User: What surface does this 69-residue minibinder cover on its target, a DUF4251 domain-containing protein from Bacteroidales?

Target: MRLTRLVGFLGIVLFCAGQSLFAQSKQERKEQKERVVREIVDSGRIKIDVDRAVPMAGRSVNLTSPYSLEIHGDSILSYLPYFGRAYSAPYGGGEGLTFKEVATEKEQTSEKKGSSEIKFRVKTKEDVYMFRVEVYPNGSVTINVTPVNKQAITFYGDVALDLK

Starting binder: QKEKYDEYKFLSNKLFDLIQIVKDEETKEKLIKINKKIQLMLSGIYDSSFSEAEFQEAAKFYEEVLKAQ

Structure prediction before any mutation:
């Protein structure tokens, strides 16, 4: 009788521990991803894989090419399309938002809900761009781009986890 | 919040359309300056808010310029 009660108590404890481990495993994977994202952002070496563009006018555009924005300290490597209109004339195309430049006025702040905001200015041969990059804990990213000489554009994407 | 964002976006697009047709360079430059401020606010790049008074002043200026065309 005493041995039977002890075995039954152990079985219940092991079962409850098993249920906690499965729930903790899902929550632990989420928290591990969020920790990895935070580490990438804090490193100052961030690659963002971009999959959507939202111009000021018209509908969003799903992007199937490997568009990206990379932040390496103050060095910015951008490979992004542009959809929109210029102030002075019809926008004739060009290279979109494709450049490698050193940012100025770079600021990085943590937001109350755990997101990180990175703002900076980039001067290229084509235009001057103001960037706002918001990285959410789950690795989702919003990129706001405001050029001096053409309409603003927004991009959406995710932090590349396999590169840092 | 979303309703204010949509109002600012709508005004910004109207300002852009007006900029394309205005011939007076000084007026065109003033419209561009206003629209750049609105777009920087919409993007969240600047921390300061675009006040209701500033929005109404921009909308009034838009109407005045439109009438003069």
């Amino acid at each position: 009788m005493r041995l039977t009660r002890l075995v039954g108590f152990l079985g219940i404890v092991l079962f409850c521990a098993g249920q906690s481990l499965f729930a903790q495993s899902k929550q632990e994977r989420k928290e591990q991803k969020e920790r990895v994202v935070r580490e990438i952002v804090d490193s100052g070496r961030i690659k963002i894989d971009v999959d959507r563009a939202v111009p000021m006018a018209g509908r969003s555009v799903n992007l199937t090419s490997p568009y990206s924005l990379e932040i390496h300290g103050d060095s910015i490597l951008s490979y992004l399309p542009y959809f929109g209109r210029a102030y002075s004339a019809p926008y004739g195309g060009g290279e979109g938002l494709t450049f490698k430049e050193v940012a100025t006025e770079k600021e990085q702040t943590s937001e109350k809900k755990g997101s990180s905001e990175i703002k900076f200015r980039v001067k290229t041969k084509e235009d001057v761009y103001m960037f706002r990059v918001e990285v959410y804990p789950n690795g989702s990213v919003t990129i706001n781009v405001t050029p001096v000489n053409k309409q603003a554009i927004t991009f959406y994407g995710d932090v590349a986890l396999d590169l840092k | 919040q979303k309703e204010k964002y949509d109002e600012y976006k709508f005004l910004s697009n109207k300002l852009f359309d007006l900029i394309q047709i205005v011939k007076d360079e000084e007026t065109k430059e003033k419209l561009i300056k206003i629209n750049k401020k609105i777009q920087l606010m919409l993007s969240g790049i600047y921390d300061s808010s675009f006040s209701e008074a500033e929005f109404q002043e921009a909308a009034k200026f838009y109407e005045e310029v439109l009438k003069a065309q």

Advisor: It covers a patch of strands and loops, including the target's Met56, Arg85 to Tyr87, Met130 and Asn144 to Ala152, using two helices and a loop. Here, residues numbered below 50 are the binder's and the rest are the target's. Every structure and outcome described is computed, not measured. Each variant is built on, and compared with, the incumbent, the best design so far.

User: How do asparagine in place of Gln20, glycine in place of Gln39 and isoleucine in place of Leu42 change affinity?

Advisor: They are predicted to lower it. Gln20, in the first helix, loses its hydrogen bond to the Tyr87 backbone. In the second helix, Gly39 cannot reproduce glutamine's bond to the Ala152 backbone. Ile42 gains packing against Met56, apparently too little to compensate.

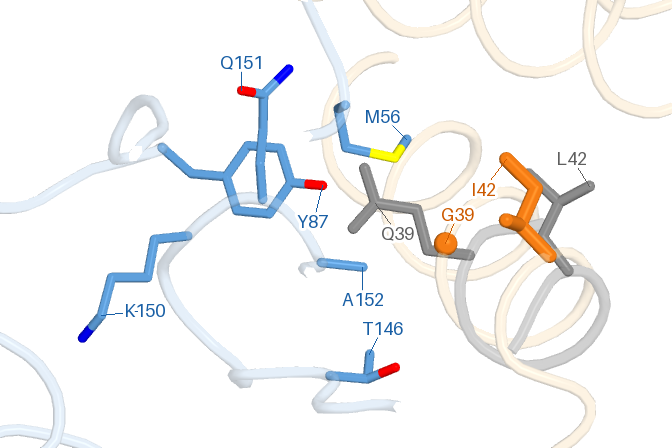
Glycine in place of Gln39 and isoleucine in place of Leu42 near Met56 and Ala152, with old side chains gray, new ones orange and target residues blue. The close-ups each come from a single predicted structure, whose polar contacts are dashed; the text counts only contacts that most of the models share.

User: Say we engineer lysine in place of Asp17 and histidine in place of Asn35. Gain, loss or no real change?

Advisor: A large predicted loss. Lysine removes the first helix's salt bridge with Arg85, plausibly bringing like charges together. The binder adopts a different pose, with His35 bonding to Ser65 and Tyr67, whereas Asn35 bonds to Tyr87.

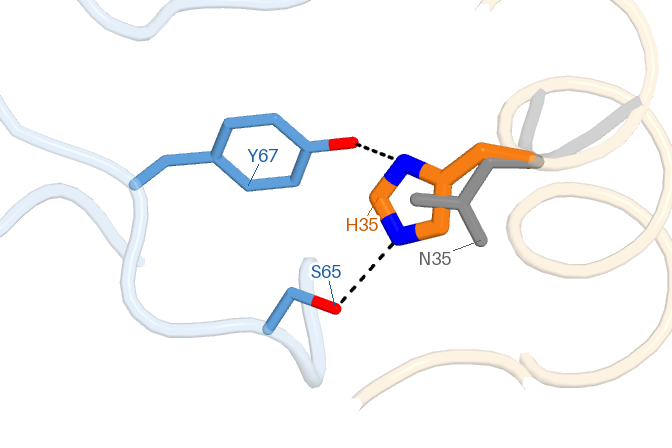
Histidine in place of Asn35 near the target's Ser65 and Tyr67, with the old binder overlaid.

User: Do valine in place of Phe16 and glutamine in place of Asn35 reduce binding?

Advisor: Yes, sharply, in the prediction, and no reliable pose emerges. Phe16 rests against Arg85, Ala86, Tyr87 and Gln151, a surface valine is probably too small to cover, though the longer amide at 35 may also contribute.

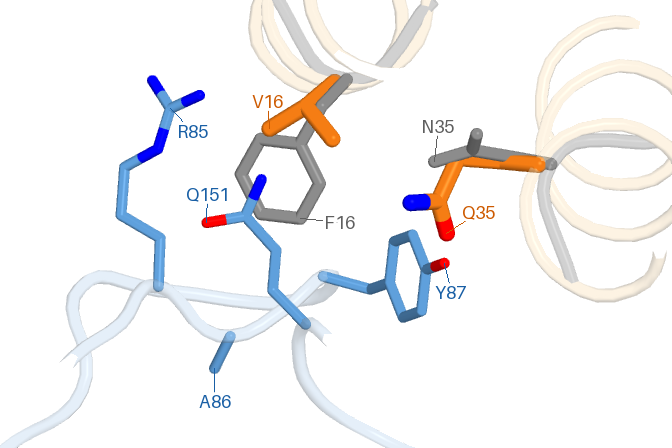
Valine in place of Phe16 and glutamine in place of Asn35, overlaid on the earlier pose near Arg85, Ala86, Tyr87 and Gln151.

User: Explain briefly how aspartate in place of Asn35 changes binding.

Advisor: It boosts predicted binding, and this variant becomes the incumbent. Asp35, in the second helix, keeps the hydrogen bond to Tyr87 and now also packs against it. A carboxylate of asparagine's size may better accept a bond from the tyrosine hydroxyl.

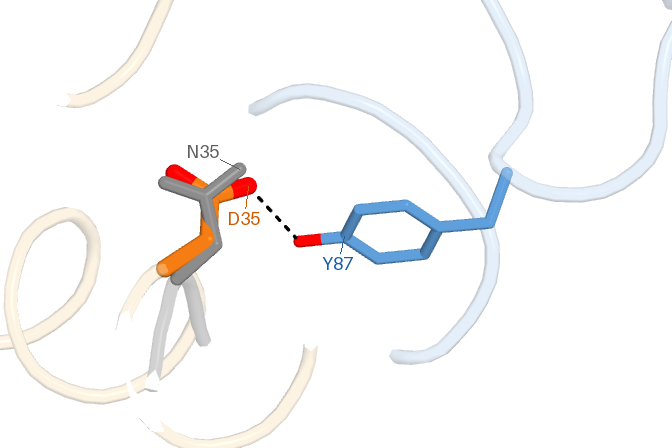
Aspartate in place of Asn35 beside the target's Tyr87.

User: How do leucine in place of Gln20 and proline in place of Gln39 change affinity?

Advisor: Predicted affinity falls steeply. Both glutamines' bonds to the target backbone disappear, the pose shifts, and the binder's Asn13 loses its bonds to Met56 and Gln151. Proline may also distort the second helix.

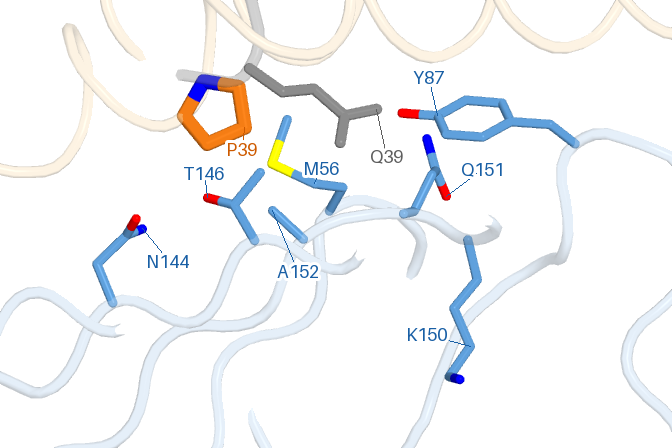
Proline in place of Gln39 near the target's Met56, Gln151 and Ala152.

User: Say we put asparagine in place of Gln39. Gain or loss?

Advisor: A predicted loss. Asn39 retains the bond and packing with Ala152, but neighboring Leu40 loses contact with Met130. The shorter side chain may seat the helix differently.

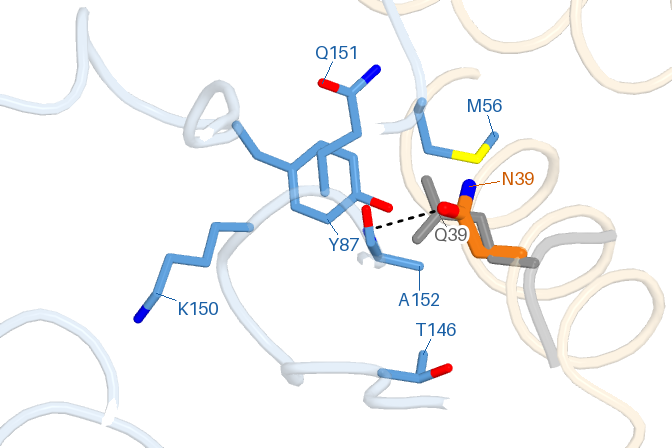
Asparagine in place of Gln39 near the target's Gln151 and Ala152.

User: Does tyrosine in place of Phe16 reduce binding?

Advisor: Yes, the modelled drop is large. Tyr16 keeps the same packing partners and adds a bond to the Ala86 backbone, while Asn13 trades Gln151 for Arg85. These contacts do not explain the drop, although burying a hydroxyl could be costly.

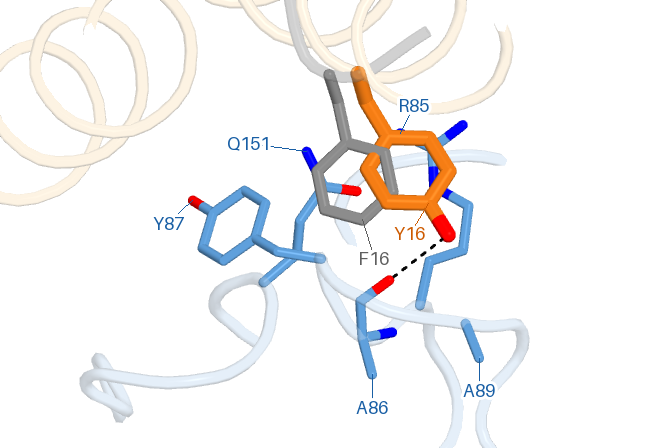
Tyrosine in place of Phe16 among the target's Arg85, Ala86, Tyr87 and Gln151.

User: What do histidine in place of Ile19, asparagine in place of Gln39 and serine in place of Tyr46 do?

Advisor: They boost predicted binding, and all three carry forward. His19, in the first helix, packs against Tyr87 as isoleucine does and adds a bond to its backbone. Asn39 holds Ala152 and now touches Met56, while loop position 46 has no lasting contact either way. Since Asn39 alone is unfavorable, the gain probably depends on its companions, perhaps His19.

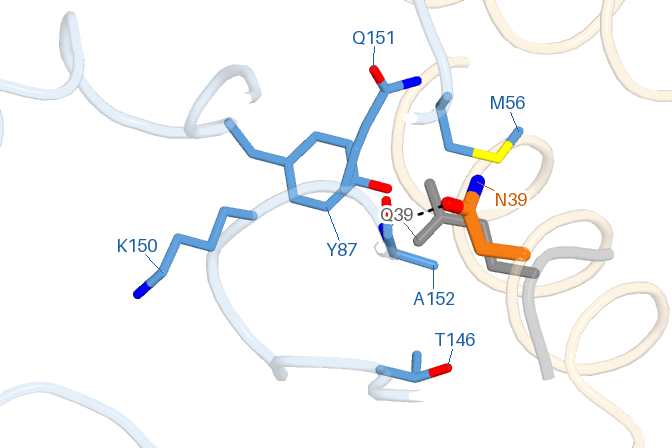
Asparagine in place of Gln39 near the target's Met56 and Ala152.

User: How do leucine in place of Ile34 and proline in place of Asp47 change affinity?

Advisor: They are expected to raise it, giving a new incumbent. Neither position contacts the target steadily before or after, as Asp47's initial salt bridge with Lys119 is already gone. Contacts offer no explanation, but leucine may stabilize the second helix and proline may stiffen the loop.

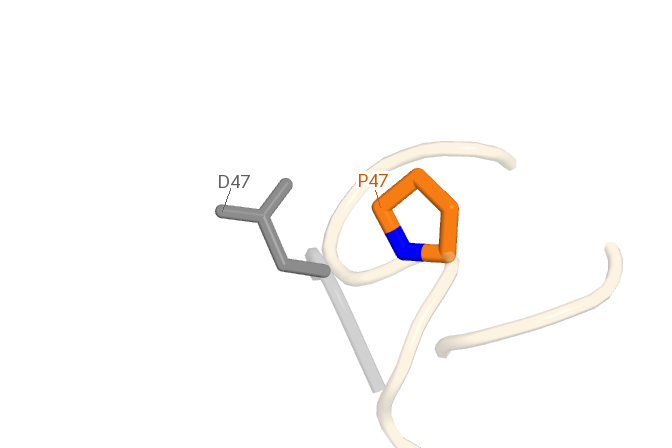
Proline in place of Asp47, with no target residue close enough to be drawn.

User: Say we put leucine in place of Asn39. What happens?

Advisor: A large predicted loss. Leucine still packs against Met56 and Ala152 but cannot hydrogen-bond to the Ala152 backbone, and the binder's Ser12 and Asp35 lose their bonds to Gln151. The amide seems to support a wider polar network.

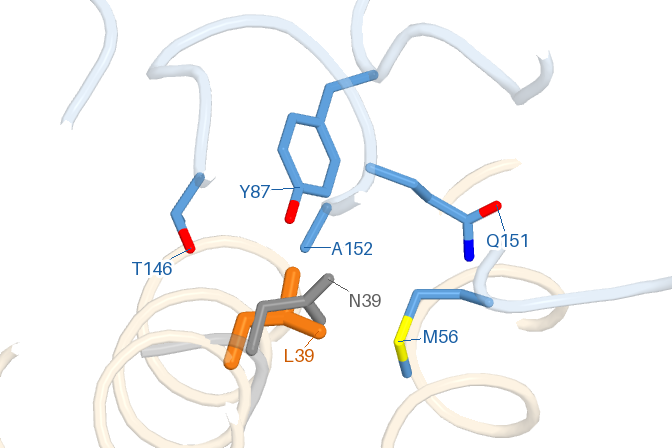
Leucine in place of Asn39 near the target's Met56, Gln151 and Ala152.

User: Do arginine in place of Asn13 and glutamine in place of Leu42 reduce binding?

Advisor: Yes, heavily, by prediction. From the first helix, Asn13 bonds to Arg85, Gln151 and the Met56 backbone, whereas the long, positive Arg13 only grazes Arg85. Gln42 still rests on Met56, so position 13 is the likelier cause.

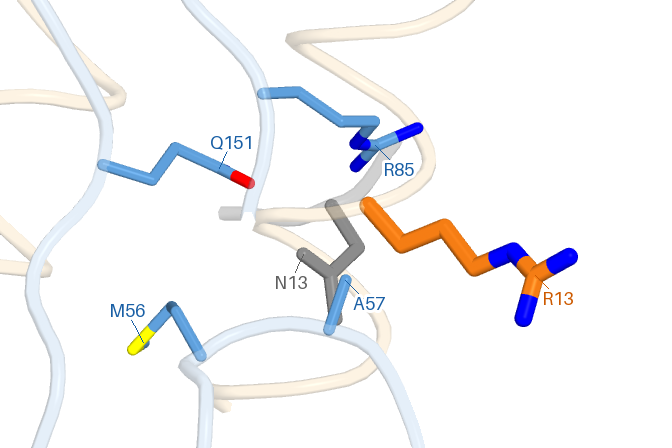
Arginine in place of Asn13 near the target's Met56, Ala57, Arg85 and Gln151.

User: Explain how phenylalanine in place of His19 and glycine in place of Leu40 change binding.

Advisor: They badly erode predicted binding. Phe19 packs against Tyr87 but lacks a ring nitrogen to bond with its backbone. Gly40 gives up leucine's packing on Met130 and Thr146, and the binder's Ile45 loses its backbone bond to Lys119.

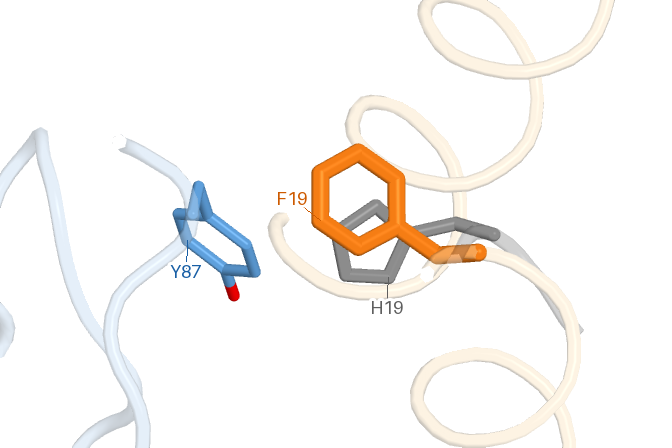
Phenylalanine in place of His19 beside the target's Tyr87.

User: How do lysine in place of Phe10 and histidine in place of Ser43 change affinity?

Advisor: They lower the predicted affinity greatly. Position 10 stays clear of the target. Ser43, in the second helix, bonds to Asn144 and Thr146; His43 keeps the Thr146 bond and reaches further residues, including Val145 and Thr154. Added contacts leave the loss unexplained, though histidine may crowd the strand, or Phe10 may support the binder's fold.

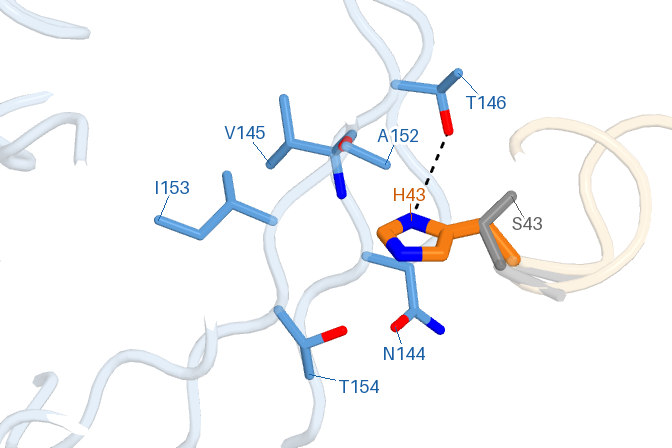
Histidine in place of Ser43 near the target's Asn144, Val145, Thr146 and Thr154.

User: Say we engineer aspartate in place of Asn13 and serine in place of Asp35. Gain or loss?

Advisor: A large predicted loss, with no dependable pose. Aspartate lacks Asn13's ability to donate a side-chain hydrogen bond, and serine may be too short to link Tyr87 and Gln151 as Asp35 does. Either could be responsible.

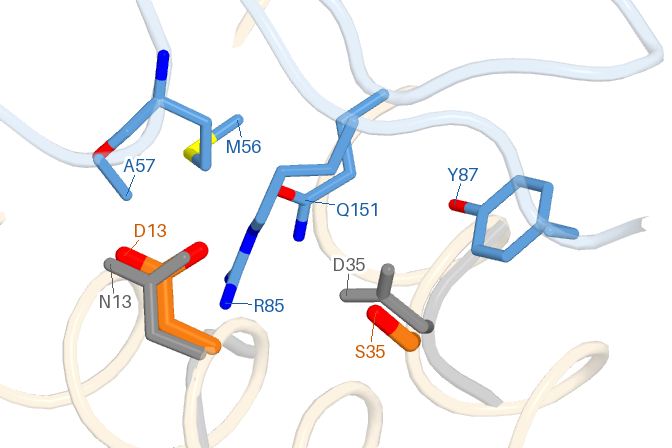
Aspartate in place of Asn13 and serine in place of Asp35, overlaid on the earlier pose near Met56, Arg85, Tyr87 and Gln151.

User: Do asparagine in place of Asp35, isoleucine in place of Asn39 and lysine in place of Ile45 reduce binding?

Advisor: Yes, predicted binding falls a long way, and the pose is unresolved. The replacements undo the favorable aspartate, remove the amide that bonds to Ala152, and put a charge where loop residue Ile45 lies against hydrophobic Met130 and Phe131. Their effects cannot be separated.

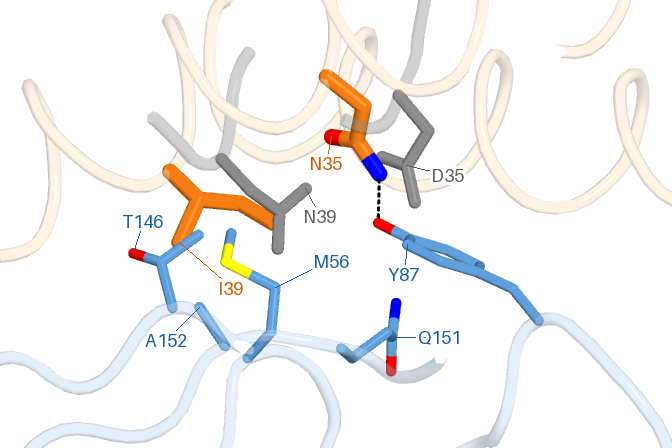
Isoleucine in place of Asn39 and asparagine in place of Asp35 near the target's Met56, Tyr87, Gln151 and Ala152.

User: Explain how tyrosine in place of Lys36 changes binding.

Advisor: It strongly erodes predicted binding. Lys36, in the second helix, lies along Tyr87 and bonds to the Val148 backbone. Tyr36 instead meets Val54 to Met56, Ala152 and Ile153 in a different pose, suggesting that the ring fits poorly where the flexible lysine sits.

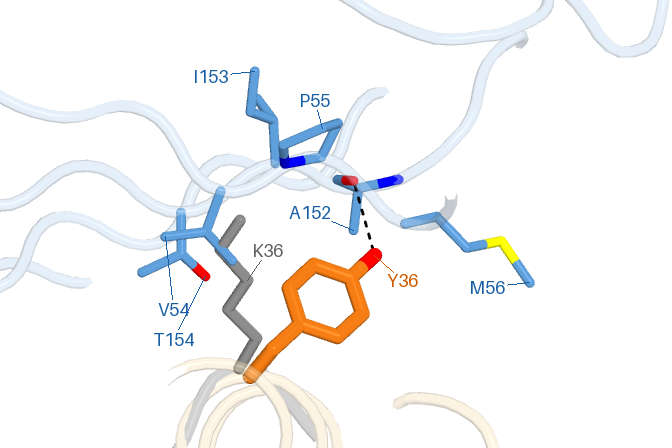
Tyrosine in place of Lys36 near the target's Val54, Pro55, Met56, Ala152 and Ile153, with the old binder overlaid.

User: Which design is best overall, and what does this target want?

Advisor: The best carries His19, Leu34, Asp35, Asn39, Ser46 and Pro47. It has a confidently modelled interface and is predicted to bind far better than the starting binder.

Final binder: QKEKYDEYKFLSNKLFDLHQIVKDEETKEKLIKLDKKINLMLSGISPSSFSEAEFQEAAKFYEEVLKAQ

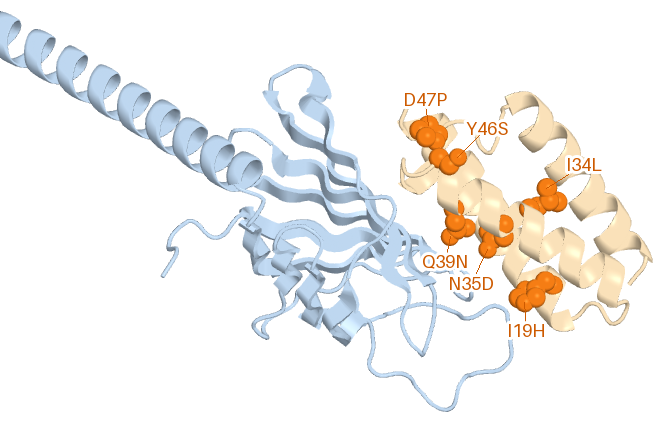
The final complex, with the target pale blue, the binder pale orange and side chains that differ from the start as orange spheres.

The predictions favor surrounding the target's Tyr87 with phenylalanine at binder position 16, histidine at 19, aspartate at 35 and lysine at 36. They favor amides at 13 and 39 for bonding to the Met56 and Ala152 backbones, an acid at 17 facing Arg85, a small polar residue at 43, and hydrophobic side chains at 40 and 45 over Met130. Support is most direct at 16, 35, 36 and 39, where replacements appear singly. They disfavor tyrosine at 16 or 36, losing the amide at 39 and, less certainly, positive charge near Arg85.